Designing a minibinder for a Sphingobacterium DUF4143 domain-containing protein

The target is a DUF4143 domain-containing protein from Sphingobacterium: MQQKFLKTTRVTIKGYVFNGKKHIYLKSLYEINFCHYLNFLLQHKAIQDWEYEPDTFWFENIKRGTNNYLPDFRVLENNGEFTYYEVKGYMDKKSATKIKRMAKYHPDIKLILVDKPVYEDIKKKRGIIKNWGHYLTEKPISV

The starting minibinder is: MSDFTDEEVESVLAIHRRLRQILKERIALAASRGLPFGAIEAGQSEEEYLAILRELKAEEERQ

All structures and effects on binding described here are computed predictions, not measurements.

What happens when the starting binder, the first parent, takes E to L at position 41 and Y to V at position 49? The pair is predicted to be tolerated, with no gain, so the parent stays. In the binder's strand, L41 trades contact with target L111 for I99 and L113. In its second helix, the smaller V49 no longer reaches target A103.

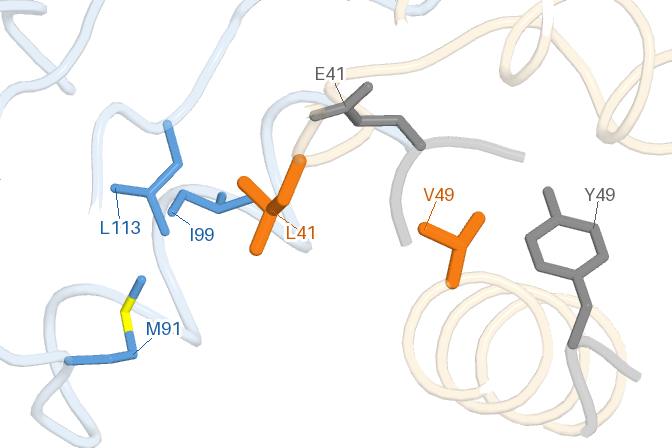
E to L at 41 and Y to V at 49 near target M91, I99 and L113, with old side chains gray, new ones orange and target residues blue. Here and below, any dashes link polar atoms that lie close in one sampled model; the text goes by what most predictions agree on, which may be fewer bonds.

How does a candidate with S to D at position 2, F to Y at 4 and E to D at 8 fare? It ranks level with the parent and is set aside. Binder Y4 adds hydrogen bonds to the backbone of target G127 and I128, to no apparent net benefit. Binder position 8 still touches I128, and position 2 remains free.

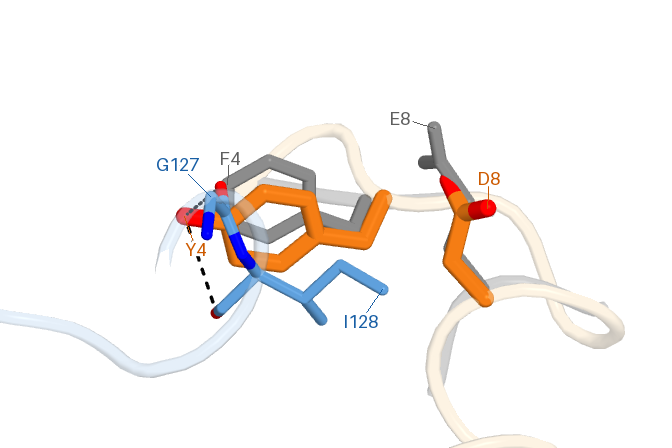
F to Y at 4 and E to D at 8 beside target G127 and I128.

What about S to E at position 11 with Q to D at 63? By the model, binding is about as likely as before, and the parent stays. Binder E11 forms a salt bridge with target K125, while the binder's last residue lets go of target I62 and K63. Gain and loss may cancel.

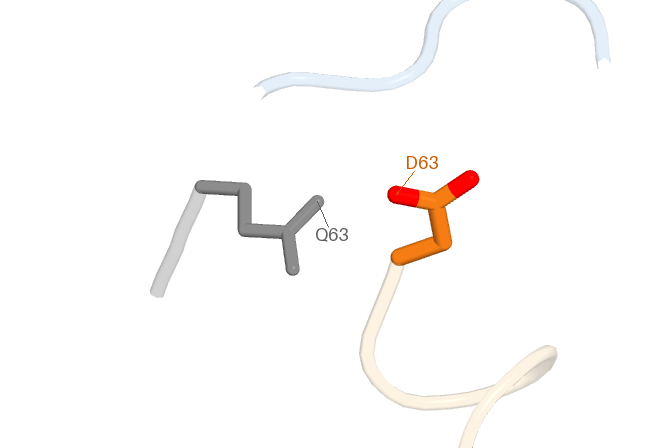
Q to D at 63, with no target residue near enough to draw.

What follows from Y to R at position 49, L to F at 56 and K to E at 57? These second-helix mutations leave the ranking about the same and are dropped. Binder R49 and E57 have no steady partner, and F56 lies against target K100 instead of R101 and K104. The helix's original contacts appear dispensable.

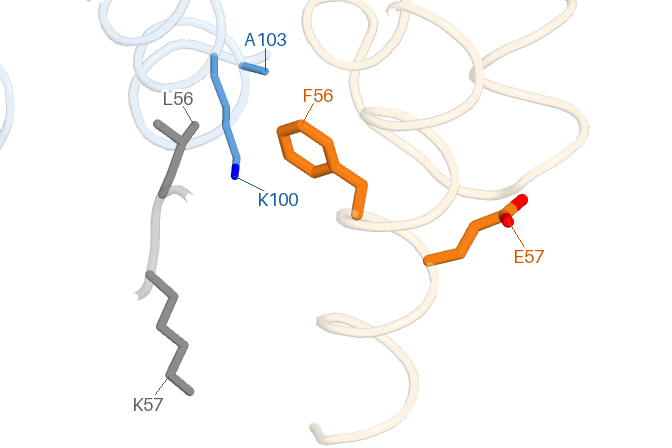
L to F at 56 and K to E at 57 near target K100 and A103.

And if Y to R at position 49 comes with E to S at 41? This candidate ties in silico, leaving the parent in place. The binder shifts, its S41 meeting target L113 instead of L111, and its position 49 again leaves target A103. The tyrosine ring does not seem essential.

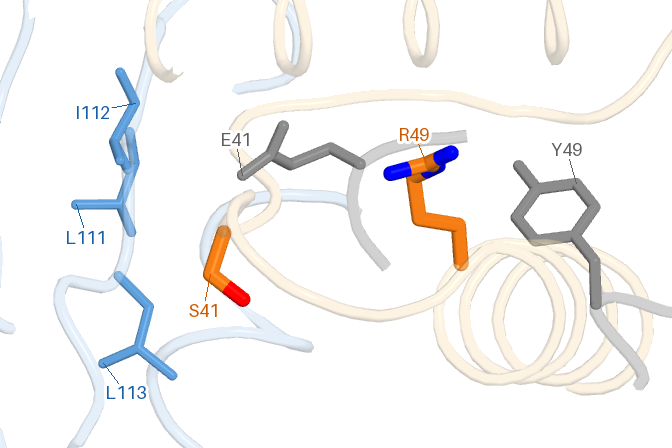
E to S at 41 and Y to R at 49, with target L111, I112 and L113.

What do F to W at position 4, L to D at 23 and L to D at 53 do? They are predicted to be severely damaging and are discarded. Binder W4 stays on target I128, but the pose moves. In the binder's first helix, D23 forms a salt bridge with target K110 and loses I112, while binder D53 pairs with target K100 in place of K104. Salt bridges may be poor compensation for leucine's nonpolar contact, though no single mutation can be blamed.

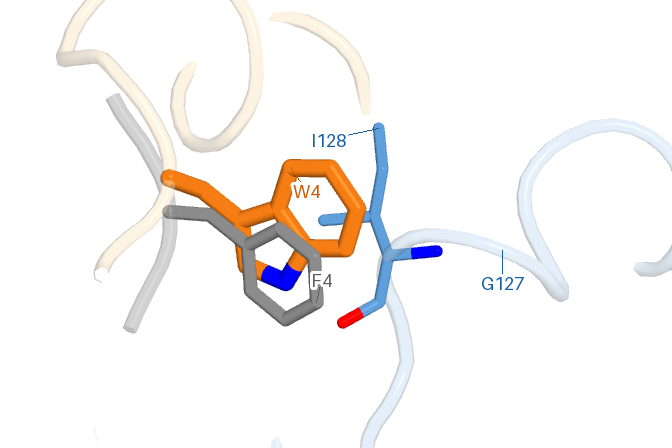
F to W at 4 beside target G127 and I128.

How does G to R at position 38 with E to K at 41 compare? It ranks better and becomes the parent. Binder R38 rests against target A103, replacing glycine's backbone hydrogen bond to P107, and binder position 41 moves from target L111 to L113. Between them, binder A39 now touches target L111, while binder I40 makes a backbone hydrogen bond with that residue and contacts target I112. This strand pairing plausibly explains the gain, whichever mutation brings it about.

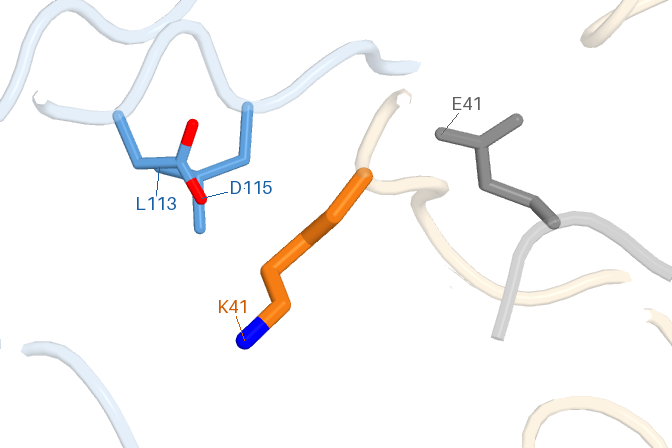
E to K at 41 near target L113 and D115.

What comes of F to N at position 4, V to R at 12 and L to Q at 19? The candidate is far less likely to bind, by the model, and is rejected. It cannot be placed reliably, so its contacts are unknown. In the parent, V12 nestles among target Y37, F40, I128 and I129, while binder F4 and L19 cover target I128 and V118, respectively. Making all three polar probably strips away a hydrophobic anchor.

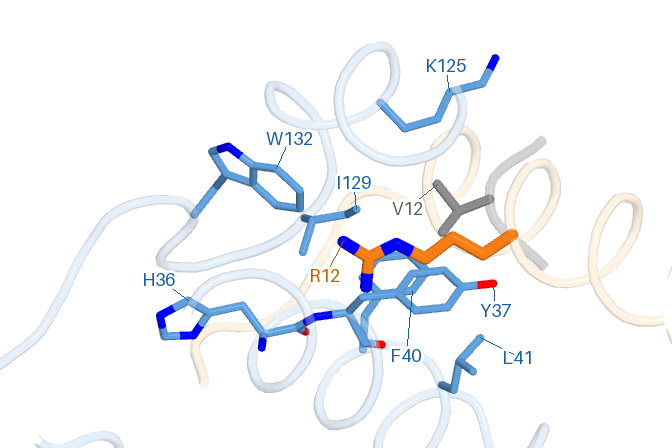
V to R at 12, overlaid on the parent's pose among target residues including Y37, F40 and I129.

Where does F to Y at position 4 with P to M at 36 land? It ranks far worse, so the parent stays. Binder Y4 still touches target I128, but M36 loses proline's faint contact with target A103 and P107, and binder I40 unpairs from target L111. Since Y4 is tolerated in an earlier candidate, suspicion falls on losing proline, whose rigidity may position the loop leading into the strand.

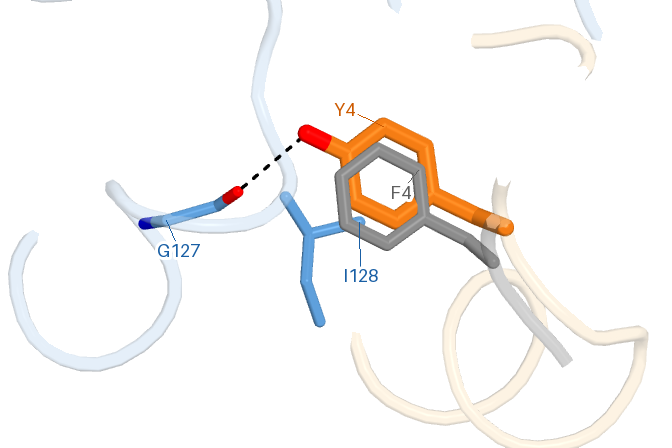
F to Y at 4 next to target G127 and I128.

What is the effect of L to F at position 23 and A to K at 39? The candidate underperforms badly in silico and is dropped. Binder F23 retains target K110 and I112, but K39 loses alanine's contact with target L111, and binder I40 comes off I112. A long, charged side chain may fit poorly at 39, though the added bulk at 23 could also contribute.

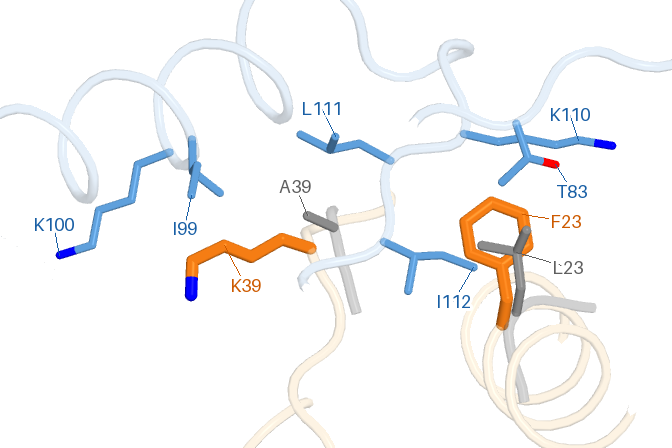
A to K at 39 and L to F at 23, with target residues including I99, K110, L111 and I112.

How about F to R at position 4 with V to W at 12? This is expected to be a weaker binder and is not kept. Binder R4 only grazes target I128, where phenylalanine sits steadily. Binder W12 keeps target Y37 and F40 and reaches I122, R126 and W132 as well. Either the lost ring at 4 or crowding at 12 could outweigh that wider reach.

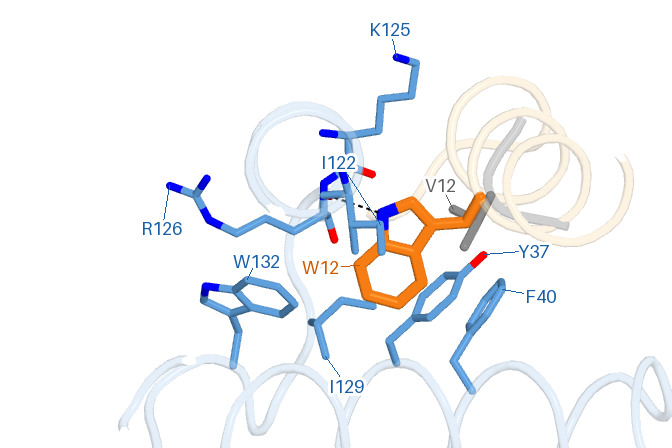
V to W at 12 among target residues including Y37, F40, I122 and W132.

What results from A to T at position 39 and I to T at 52? The pair is predicted to be advantageous and is carried forward. Binder T39 keeps target L111 and adds I99, while binder position 52 has no lasting contact before or after. Threonine's compact, branched side chain suits strands, making 39 the likelier contributor, although it is not tested alone.

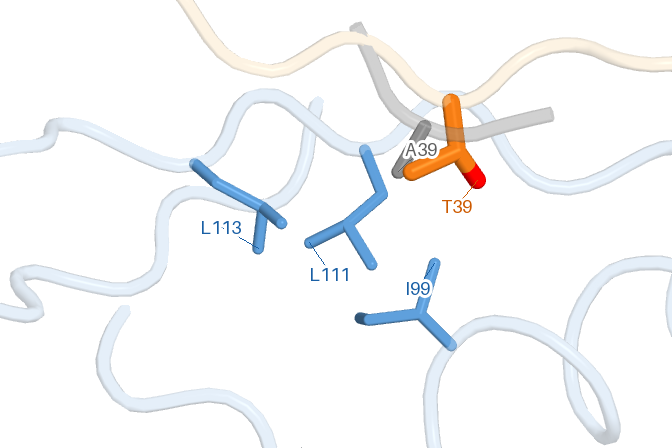
A to T at 39 beside target I99, L111 and L113.

How does this parent respond to R to M at position 20 and E to D at 59? The ranking hardly moves, and neither mutation is adopted. Binder M20 still lies against target E77 but lacks arginine's salt bridge to it and hydrogen bond to T83. Binder D59 preserves the salt bridge to target K100. The polar bonds at 20 thus look replaceable.

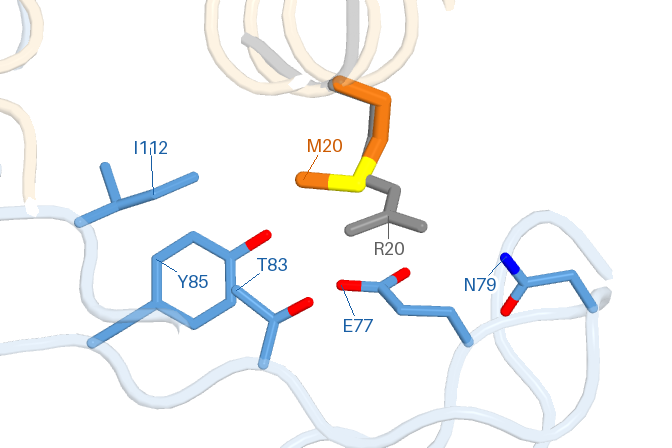
R to M at 20 near target E77, N79, T83, Y85 and I112.

What happens with L to P at position 13 and I to L at 40? The candidate is expected to be a much weaker binder and is discarded. Binder P13 keeps target F40 and exchanges H44 for A46. Binder L40 stays paired with target L111 and L113, but binder R38 loses its backbone bond to L111. Proline, lacking an amide hydrogen, probably disturbs the first helix, though the strand mutation may share the blame.

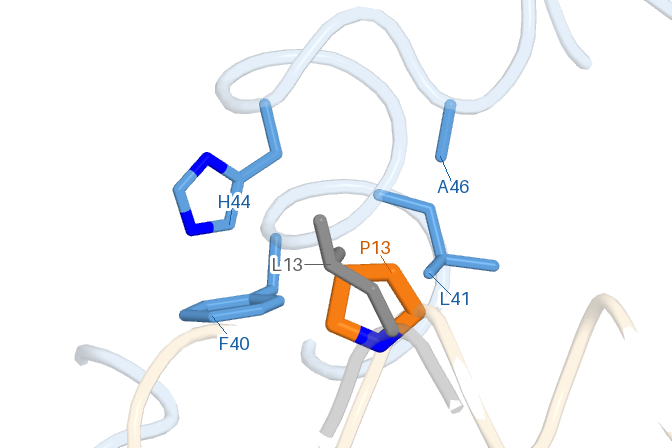
L to P at 13 near target F40, L41, H44 and A46.

What of L to I at position 13, K to E at 41 and A to G at 42? This candidate outperforms the parent in silico and replaces it. Binder I13 touches target A46 instead of F40 and H44, while binder V12 and H16 gain contacts with target Y37. Binder E41 sits near the like-charged target D115, and binder G42 keeps its backbone bond to target L113 but loses V118. These last two changes offer no obvious benefit, so a better-seated first helix is one possible explanation.

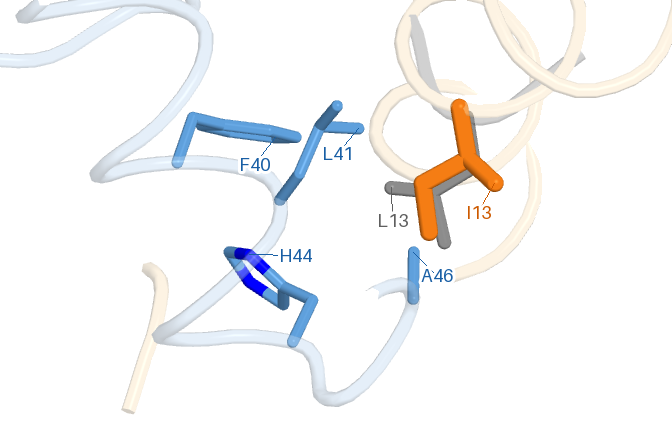
L to I at 13 near target F40, L41, H44 and A46.

How do R to I at position 38 and G to A at 42 fare? They rank far worse and are rejected. Binder A42 regains target V118, but I38 turns to target A103, giving up arginine's contacts with D108 and K110 and its backbone bond with L111. Because earlier parents carry A42, the likelier cause is isoleucine reshaping the entry to the strand.

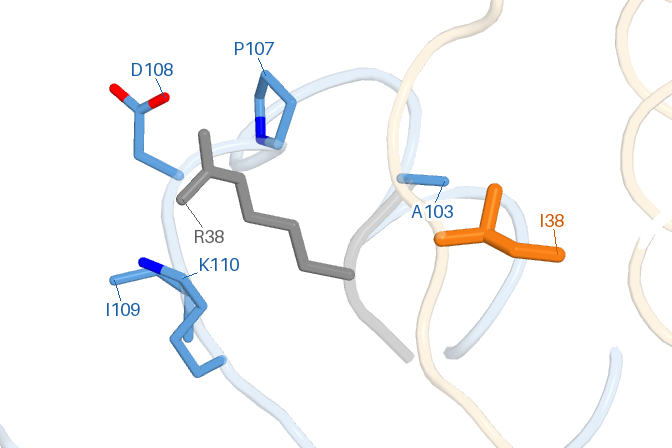
R to I at 38 near target A103, P107, D108, I109 and K110.

The best design overall carries L to I at position 13, G to R at 38, A to T at 39, A to G at 42 and I to T at 52. It ranks far better than the start, and its interface is predicted with confidence.

Its sequence is: MSDFTDEEVESVIAIHRRLRQILKERIALAASRGLPFRTIEGGQSEEEYLATLRELKAEEERQ

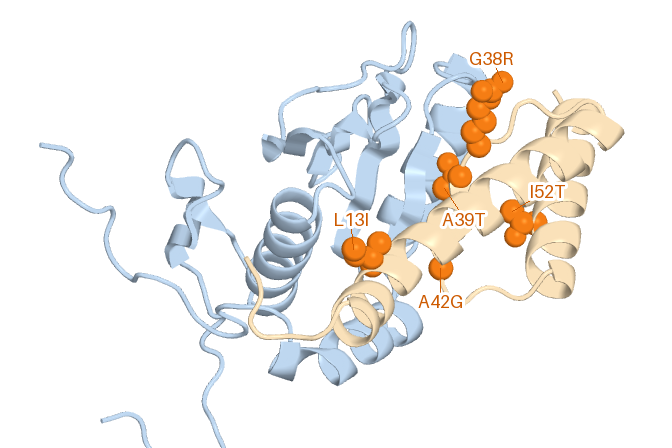
The final complex, with the target pale blue, the binder pale orange and side chains that differ from the start as orange spheres.

Against this target, the predictions favor a binder with a largely nonpolar helix face and a paired strand. Along the first helix and its leading loop, they favor an aromatic residue at 4 against target I128, a compact hydrophobic one at 12 by target Y37 and F40, an aliphatic one at 13, and leucines at 19 and 23 over target V118 and I112. Binder H16, never varied, hydrogen-bonds to target E77 and Y85.

Binder positions 38 to 42 pair with the backbone of target L111 and L113, and rank best with proline at 36, arginine at 38, threonine at 39, isoleucine at 40 and glycine at 42. Position 41 and much of the second helix appear permissive. Because the mutations come in groups, each preference is an inference. With that caution, the predictions disfavor polar or charged replacements at the hydrophobic anchors, proline within the first helix, and loop or strand mutations that loosen the pairing.